Side-chain changes in a minibinder against Si:dkeyp-69e1.8

The target is Si:dkeyp-69e1.8 from Teleostei, possibly a single domain of the protein.

Target sequence: AAELRLVALGRTGAGQSAAANTILGLQAFQPPQGTDAAAARDSQKHRGEAAGRKVVVITSPDWFSSGSVPDETKHLISSFVALSSPGPHAFLLCVPVGQPTDGEAKALDALERLFGPSAVSRHTIVLFTHTDELEEGEQLGEHLTTWRRDLLELVERCGDRYHTLESRDREAEEGRRAVEELLEKVEQAVRESGTEHFSCPLYQEAEARVRERQAEIVRQSRERSGGGEAPSDDQVCPADSRPEEDMDDEELERVREEAERSITDLNLDLGDIFPSLSVSPSSPAPSFLWGLWEKLTGWVKRLPKLVRREALLGALVGLFVGGPFGSMLGATVGSVATEVGRRKTQKNK

Starting binder sequence: MKEKIAKIKALSEALVYATRDLSAEEQKELVGQMLDIIVEEFPDILGARVRQAKNADQEDVLFVMLAYIEGGKKDSSTFSVLLNPDN

Backbone model:
């Protein structure tokens, strides 16, 4: 196909909109017109041309890290699926390089559950963002291999596909080359899959419902103008439906997008997207920690008096003397410090 | 190694709690100092980094990255500590 469809996913703040703008050159070409902000937390769809290709980027709000209710998650997923029907050429998982991974593995689990394992393994590219958070002179590959095995695991699940578009002072030529390389990776992944784009039963359902809605919109338009209905569902035919009929590619796109946005209730199985965690018990502290004890307590004693030394020393004692190191010390330290303060106040009554 | 990381996380949480009246930058610096001491004491821990970041709920955290050797192979792990726990 001549048009590439990309779905950009990520947590809030992961840079999905910035990536879409960079891919499409929106400051240079066509800002979206009108009403996209009126949708509260809906996916956005942006069109443009990049590196000689027609490109559509769909951005999705964070649906996987917020712990949202199932109905809200269903709405958000239905929205980006309908907007990217009949199926994307790639999913772009936007991942900030300097922030904790928080839900990205769950997002990939959900994509596998909803769309099948090939959605992740063959059709997802990890798009690293906020690369200014790397140390000066540090290459992305070095950062991943030295410090972020968790990010390498995401990349491995995605067939070792990753990319970055960002440079803080990147020249326009270098930026265009990065976009072209991304699109080449998308095209290569599609060629290796042997299909025109990713597809699965859920995307087939979405496309069917979008086409039904398109036909309904066209029929309603023709009925206002006295026109008949057309039973053809394999093309968009807005020019046949409107007497004002200088209907052009923009109007066709507008009818299609209206149909896509009307689909909010696809049949999703959201089952175990958020699995529970088990906690393993810990072993007692061995004697090799004695040198650490002396160094840490010495350091604590040199801290300024504004630091709550008593709580920190209590935490150290708990780690070395109290034995059961499997408990979460933050809550224990907080409870002890708060209780001591409260008891002192009550005794002075 | 899993146990060491859990202990390092617990110490980091305790330090953040004990220093909750300080600025986030001061807390980051103190966590960094503690991590430097720990790295010196464990030859299989190759290094540590700490930075201010945000978690998925857009809460401020200290994000800790540890590089280490386990079973003869280089590896890494991360954890986060909330900077502004529920007051």
């Amino acid at each position: 196909a001549a048009e590439l469809r990309l779905v950009a996913l990520g947590r809030t703040g992961a840079g999905q909109s910035a990536a879409a703008n960079t891919i499409l050159g929106l400051q240079a070409f066509q800002p979206p017109q009108g009403t996209d902000a009126a949708a509260a937390r809906d996916s956005q769809k942006h069109r443009g041309e990049a590196a000689g290709r027609k490109v559509v980027v769909i951005t999705s709000p964070d649906w996987f890290s917020s712990g949202s209710v199932p109905d809200e998650t269903k709405h958000l997923i239905s929205s980006f699926v309908a907007l990217s029907s009949p199926g994307p050429h790639a999913f772009l998982l936007c991942v900030p390089v300097g922030q904790p991974t928080d839900g990205e593995a769950k997002a990939l689990d959900a994509l596998e559950r909803l769309f099948g394992p090939s959605a992740v393994s063959r059709h997802t590219i990890v798009l690293f963002t906020h690369t200014d958070e790397l140390e000066e002179g540090e290459q992305l590959g070095e950062h991943l291999t030295t410090w972020r095995r968790d990010l390498l695991e995401l990349v491995e699940r995605c067939g070792d596909r990753y990319h970055t578009l960002e440079s803080r002072d990147r020249e326009a030529e270098e930026g265009r080359r990065a976009v072209e390389e991304l699109l080449e990776k998308v095209e290569q992944a599609v060629r290796e899959s042997g299909t025109e784009h990713f597809s699965c039963p859920l995307y087939q359902e979405a496309e069917a419902r979008v086409r039904e809605r398109q036909a309904e919109i066209v029929r309603q338009s023709r009925e206002r103008s006295g026109g008949g209905e057309a039973p053809s569902d394999d093309q968009v035919c807005p020019a046949d439906s409107r007497p004002e009929e200088d209907m052009d590619d923009e109007e066709l796109e507008r009818v299609r997008e209206e149909a896509e946005r009307s689909i909010t209730d696809l049949n999703l199985d959201l089952g175990d997207i958020f699995p529970s965690l088990s906690v393993s018990p810990s072993s007692p502290a061995p004697s090799f920690l004695w040198g650490l004890w002396e160094k840490l307590t010495g350091w604590v004693k040199r801290l300024p008096k504004l630091v709550r030394r008593e709580a920190l020393l209590g935490a150290l004692v708990g780690l070395f003397v109290g034995g059961p190191f499997g408990s979460m010390l933050g809550a224990t330290v907080g409870s002890v410090a708060t209780e001591v303060g409260r008891r002192k106040t009550q005794k002075n009554k | 190694m899993k146990e060491k990381i859990a202990k390092i996380k617990a110490l980091s949480e305790a330090l953040v709690y004990a220093t909750r009246d300080l600025s986030a930058e001061e807390q980051k610096e103190l966590v960094g100092q503690m991590l430097d001491i720990i790295v010196e004491e464990f030859p299989d821990i190759l290094g540590a980094r700490v930075r201010q970041a945000k978690n998925a709920d857009q809460e401020d955290v200290l994000f800790v990255m540890l590089a280490y050797i386990e079973g003869g192979k280089k590896d890494s792990s991360t954890f986060s500590v909330l900077l502004n726990p529920d007051n």

All structures and effects on binding described here come from computation, not from measurement.

Round 1 introduces R49->H + K74->Q into the starting binder, the first parent, and predicted affinity falls. Binder R49, on strand 1, lies against target E135 and W147 and forms a salt bridge with E138, whereas K74, on strand 3, only grazes target R149. The variant cannot be placed reliably. A shorter, mostly neutral histidine probably gives up the salt bridge, although neither change is tested alone.

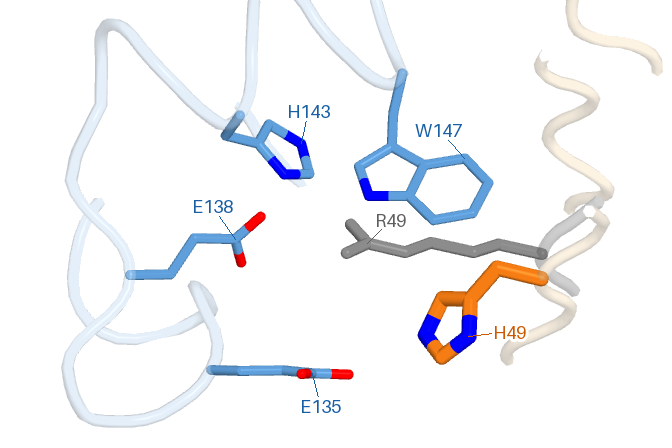
Binder change R49->H with target E135, E138, H143 and W147, showing the old side chain in gray, the new one in orange and target residues in blue. The close-ups each come from a single predicted structure, whose polar contacts are dashed; the text goes by what most predictions agree on, which may be fewer bonds.

In round 2, Q52->R + A56->S, predicted affinity rises. Binder loop residue A56 rests on target D102 and hydrogen-bonds to it through the backbone. Serine keeps that bond, adds another to D102 and gains a backbone bond to target S65. Binder position 52 makes no lasting contact before or after, so a small hydroxyl beside the carboxylate is the likelier explanation, though unproven. This variant becomes the parent.

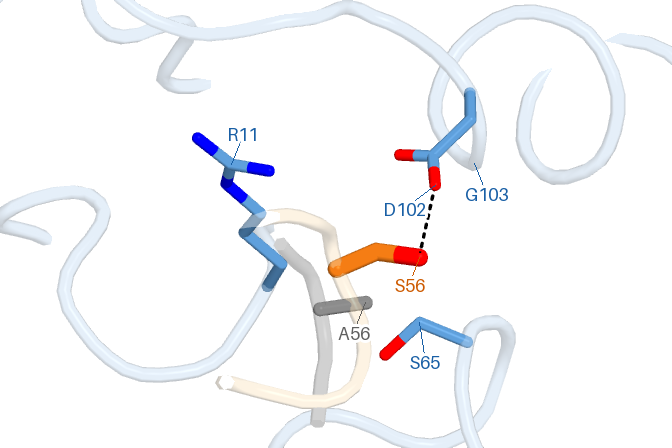
Binder change A56->S with target R11, S65, D102 and G103.

Round 3 tests K7->Y + R51->N, and predicted affinity falls sharply. On binder helix 1, K7 touches target A285, while tyrosine spreads over P286, F288, L289, L319, G323 and P324. On strand 1, R51 lies against target G98 and E133 and bonds to the E133 backbone; asparagine holds no stable contact. Binder L11, I37 and F42 also lose some packing. These losses apparently outweigh the larger nonpolar contact, and the parent stands.

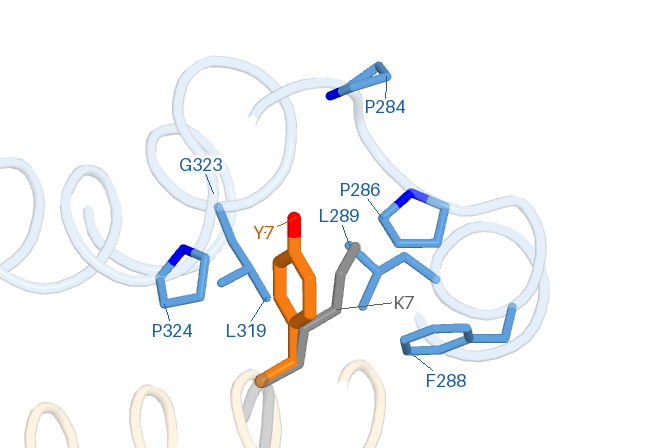
Binder change K7->Y with target P286, F288, L289, L319 and P324.

With Y17->E + Q58->G in round 4, predicted affinity falls. Binder Y17, on helix 1, sits against target A331, whereas glutamate only brushes R308. Binder Q58, on strand 2, contacts target T12 and bonds to its backbone, and glycine does neither. Either loss could matter, as could the extra flexibility of glycine in a strand. Neither change is kept.

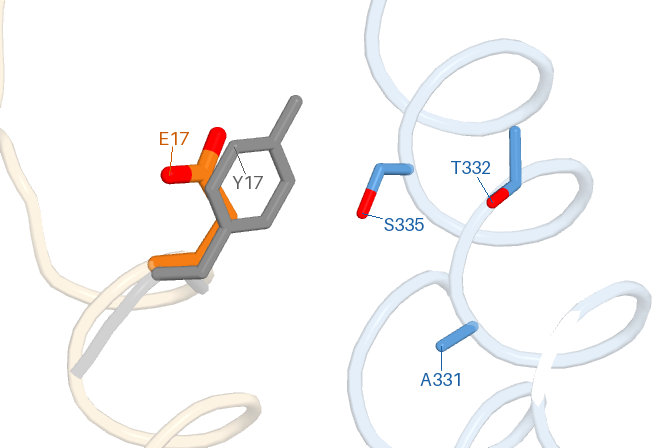
Binder change Y17->E with target A331, T332 and S335.

Round 5 pairs K7->Q + S80->W, and predicted affinity falls. Glutamine trades target A285 for P286, F288 and L289, and tryptophan, on binder strand 3, settles against target P100, which serine hardly reaches. Some packing is gained elsewhere, but binder F42 loses its packing against target L289, and binder Q58 against target T12. This mixed exchange does not clearly explain the result. The parent is retained.

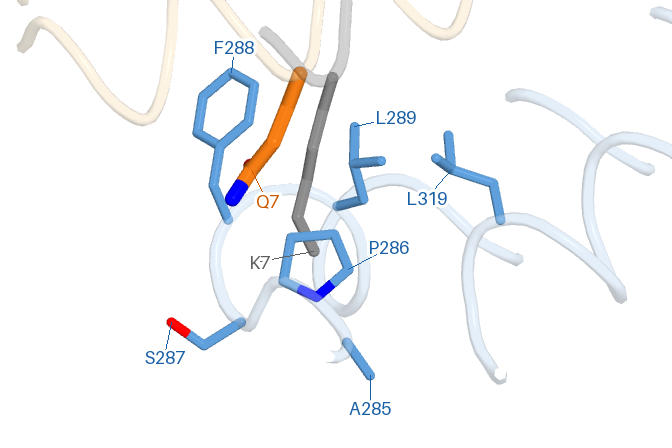
Binder change K7->Q with target A285, P286, F288 and L289.

For A6->V + F63->M, in round 6, predicted affinity falls steeply. Binder position 6 has little or no contact in either form. F63, on strand 2, covers target G98, Q99, P100 and R148, and methionine keeps all but G98. Binder R51, K54 and Q58 lose contacts too, suggesting that the rigid ring helps seat the strands in a way a flexible chain cannot. The pair is discarded.

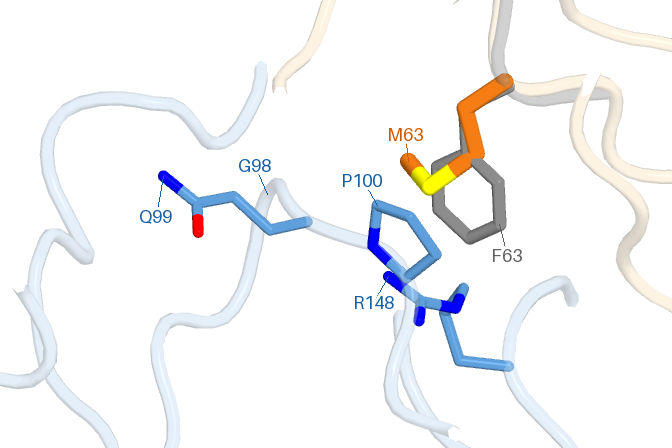
Binder change F63->M with target G98, Q99, P100 and R148.

Round 7 makes R51->T + S76->L, and predicted affinity falls a long way. In the parent, binder R51 reaches target G98 and E133, and S76, on strand 3, hydrogen-bonds to the backbone of target W147, R148 and R149. No dependable binding geometry emerges for the variant. Threonine lacks the reach of arginine and leucine has no hydroxyl, so both sites may suffer. The parent is unchanged.

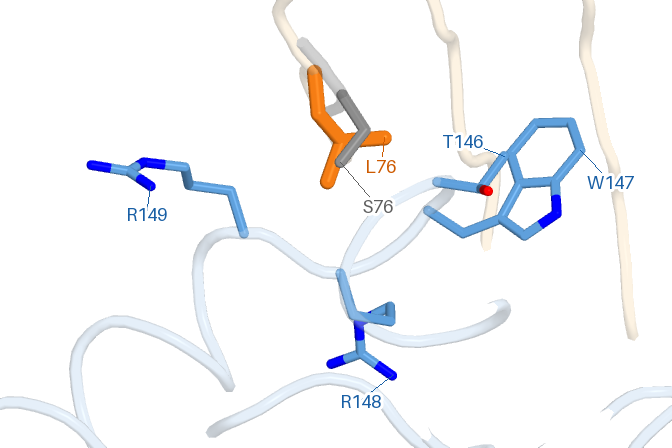
Binder change S76->L with target T146, W147, R148 and R149.

The changes in round 8 are Y17->Q + R49->F, and predicted affinity falls sharply. They remove the binder ring that meets target A331 and the charge that pairs with target E138. The modelled placement is too uncertain to assign new contacts, but phenylalanine, like histidine earlier, seems a poor substitute for arginine beside acidic residues. Neither change is carried forward.

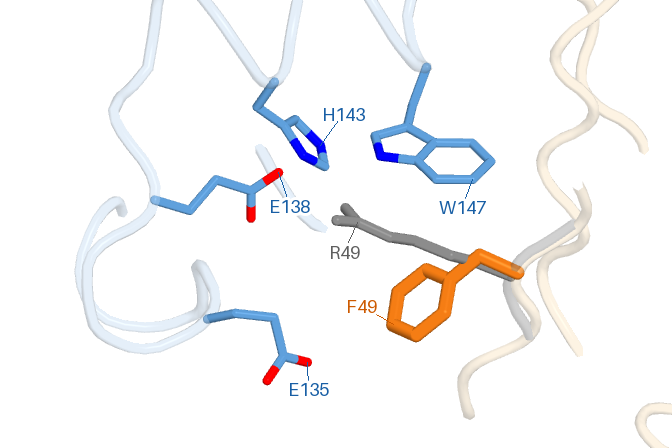
Binder change R49->F with target E135, E138, H143 and W147.

Round 9 tests K7->R + A14->I, and predicted affinity rises sharply. Both lie on binder helix 1. Position 7 moves from target A285 to P324. A14 only skims target L312, A315 and S327, whereas isoleucine rests against W293, whose indole suits a larger nonpolar partner. The binder also shifts, with D75 gaining a salt bridge to target R149 and F42 leaving target L289. The benefit cannot be divided among the two changes and the repositioning. This variant becomes the parent.

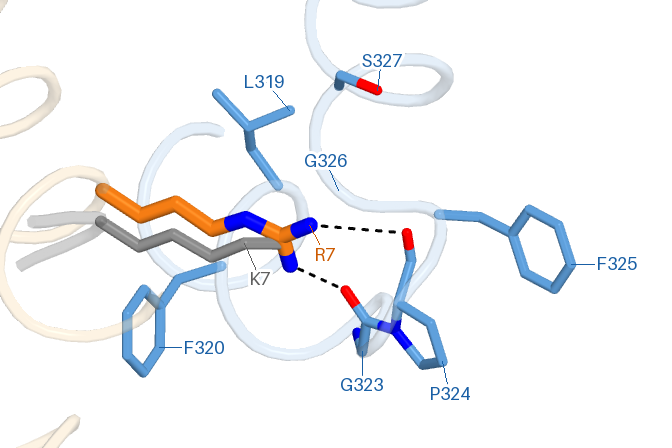
Binder change K7->R with target L319, F320, G323 and P324.

In round 10, I14->V + S56->K, predicted affinity falls steeply. The binder moves, and the smaller valine meets target A315 instead of W293. Lysine lies against target S66 and D102 and keeps the backbone bond to D102, but it loses serine's side-chain bond and forms no salt bridge despite its charge. Both losses are plausible causes, and the parent keeps I14 and S56.

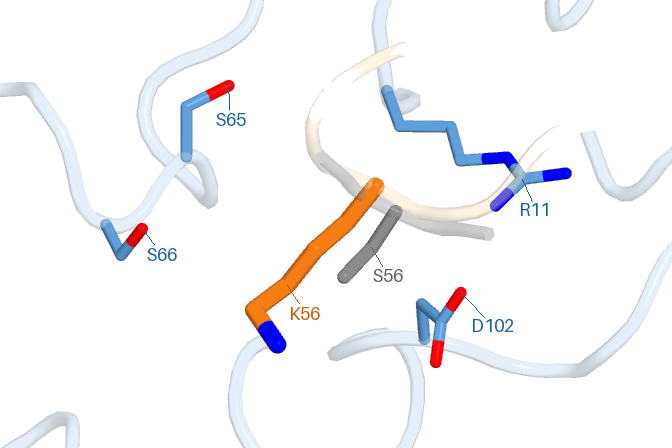
Binder change S56->K with target R11, S65, S66 and D102.

Round 11 brings E26->F + L66->I, and predicted affinity falls. Binder E26, on helix 2, has no stable target contact, and phenylalanine only grazes target P304. On strand 2, leucine and isoleucine alike scarcely reach target W147. The binder shifts, but these marginal contacts do not explain the result. The variant is set aside.

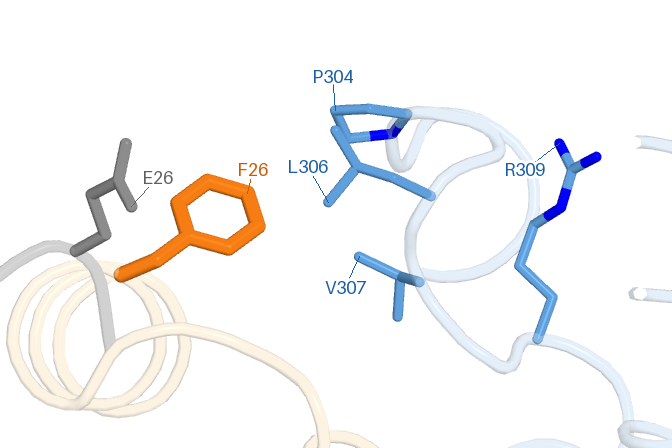
Binder change E26->F with target P304, L306, V307 and R309.

With R49->L + S80->P in round 12, predicted affinity falls greatly. The variant has no trustworthy placement. Leucine cannot reproduce the salt bridge from binder R49 to target E138, which fits the other replacements at this position. Binder S80 only brushes target P100, but proline removes a backbone hydrogen-bond donor and could distort strand 3. The parent stands.

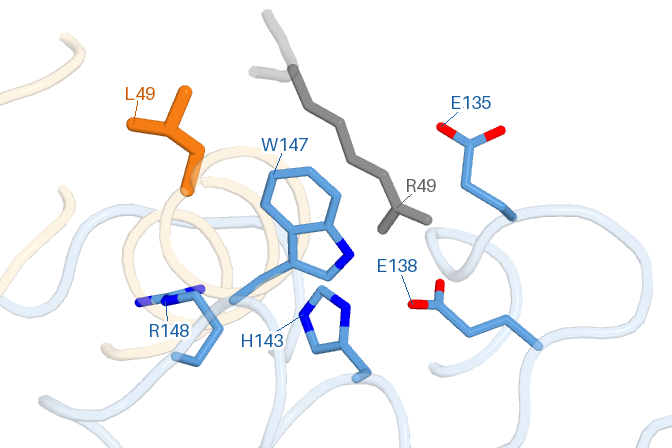
Binder change R49->L, overlaid on the parent's pose, with target E135, E138, W147 and R148.

Round 13 combines K4->H + N55->G, and predicted affinity falls sharply. Histidine reaches target F288 from a helix 1 position that had no lasting contact. Binder N55 lightly touches target R11, P100 and D102, while glycine makes a backbone bond to R11. However, the binder shifts and loses the R51 bond to target E133, the S56 backbone bond to target D102 and the D75 salt bridge to target R149. The local gains seem too small to compensate, and neither change is kept.

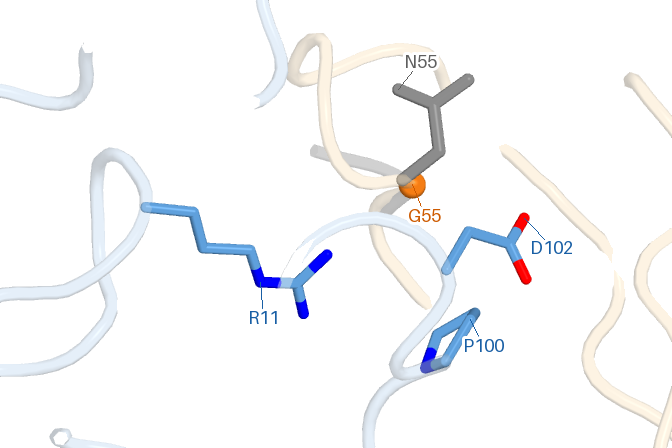
Binder change N55->G with target R11, P100 and D102.

For L30->W + S76->V, in round 14, predicted affinity falls a long way. Tryptophan, on binder helix 2, meets target R309, L312 and L313, where the parent's leucine has no stable contact. Valine lies against target W147, R148 and R149 but cannot bond to their backbone as serine does. Together with round 7, this suggests that the target loop needs a hydrogen-bonding partner more than added bulk. The parent is retained.

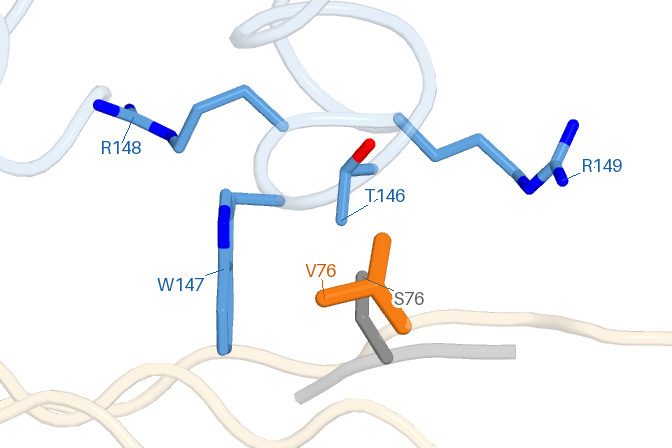
Binder change S76->V with target T146, W147, R148 and R149.

Round 15 introduces E26->Y + N55->E, and predicted affinity falls steeply. Tyrosine only skims target P304, and glutamate gives up the light contacts of binder N55. As the binder moves, its K54, S56 and D57 lose hydrogen bonds to target R11, D102 and S66, respectively. Repulsion from D102 may contribute, but the glycine variant also fares badly, so asparagine may help shape this segment. The pair is discarded.

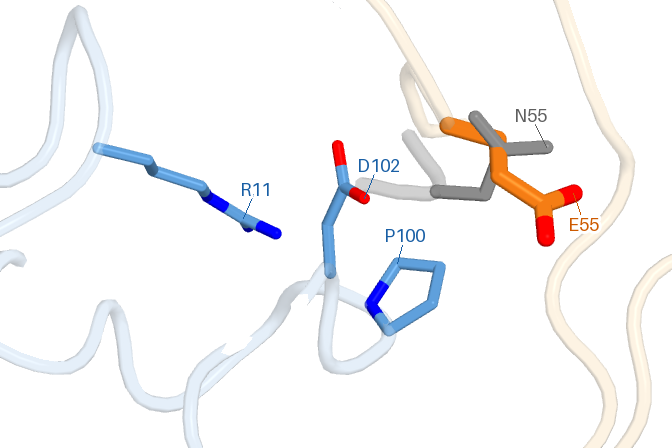
Binder change N55->E with target R11, P100 and D102.

In round 16, K4->F + D75->W, predicted affinity falls greatly. Phenylalanine gives binder position 4 a new contact with target L292. On strand 3, tryptophan lies against target R149 in place of the aspartate's salt bridge. The binder shifts and gains contacts with target L319 and L292 through R7 and I38, yet these apparently do not make up for the lost charge pair. The parent is unchanged.

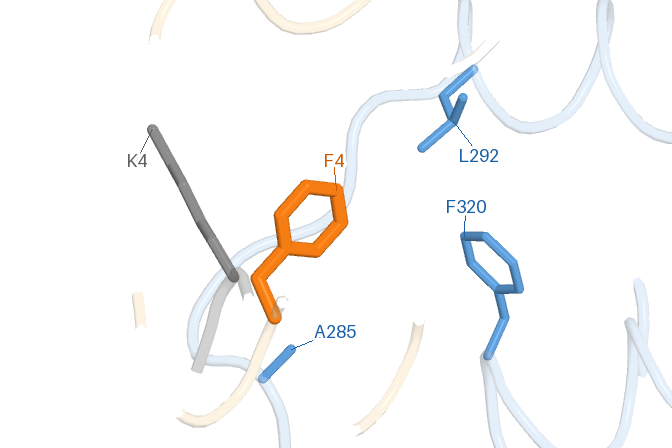
Binder change K4->F with target A285, L292 and F320.

Round 17 tests A48->Y + R51->W, and predicted affinity falls sharply. In the parent, binder A48 hardly reaches target W147, while R51 bonds to the backbone of target G98 and E133. The variant cannot be positioned with confidence. Tryptophan probably cannot span those backbone groups as arginine does, and tyrosine may add crowding near W147. Neither change is carried forward.

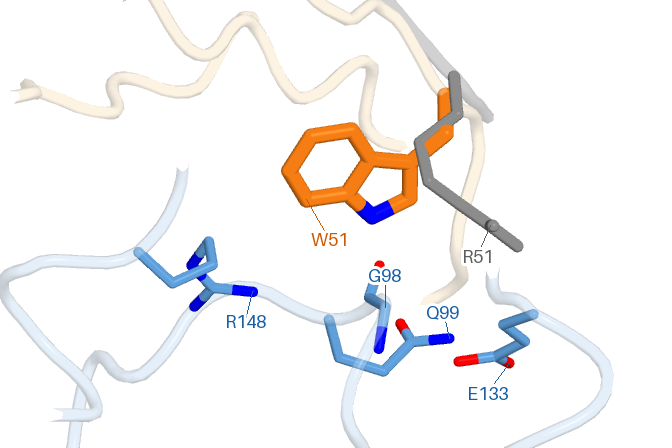
Binder change R51->W, overlaid on the parent's pose, with target G98, Q99, E133 and R148.

The best design is the parent established in round 9, which carries K7->R + A14->I + Q52->R + A56->S. Its predicted affinity is far above that of the start, and its interface is modelled with confidence.

Final binder sequence: MKEKIARIKALSEILVYATRDLSAEEQKELVGQMLDIIVEEFPDILGARVRRAKNSDQEDVLFVMLAYIEGGKKDSSTFSVLLNPDN

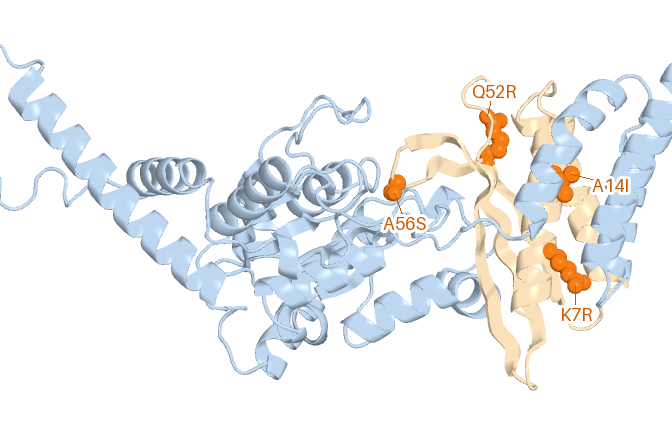
The whole final complex, with the target in pale blue, the binder in pale orange and side chains that differ from the start as orange spheres.

The predictions favor a binder whose strands and adjoining loop make specific polar contacts, although paired changes leave each single-position preference an inference. Arginine is favored at binder position 49, opposite target E138, and at 51, reaching the backbone of target G98 and E133. Serine suits position 56, beside target D102, and position 76, beside the backbone of target W147 to R149. Binder D75 supplies an acidic partner for target R149, and binder Q58 an amide for the backbone of target T12.

For packing, the predictions favor an aromatic ring at binder position 63 against target G98 to P100 and R148, with binder M65 and A67 resting on target W147. On helix 1, they favor R7 against target P324 together with I14 against target W293. Binder Y17 also meets W293, and the unvaried L11 and L15 cover target L312, L316, L319 and F320.

The predictions disfavor removing the arginine at binder position 49 or 51, placing a nonpolar side chain at 76, and replacing N55 with glycine or glutamate. Added aromatic bulk at positions 4, 7, 26, 30, 48 or 80 brings no net predicted benefit in the pairs tried, and new packing gained at the cost of an existing salt bridge or hydrogen bond is best avoided.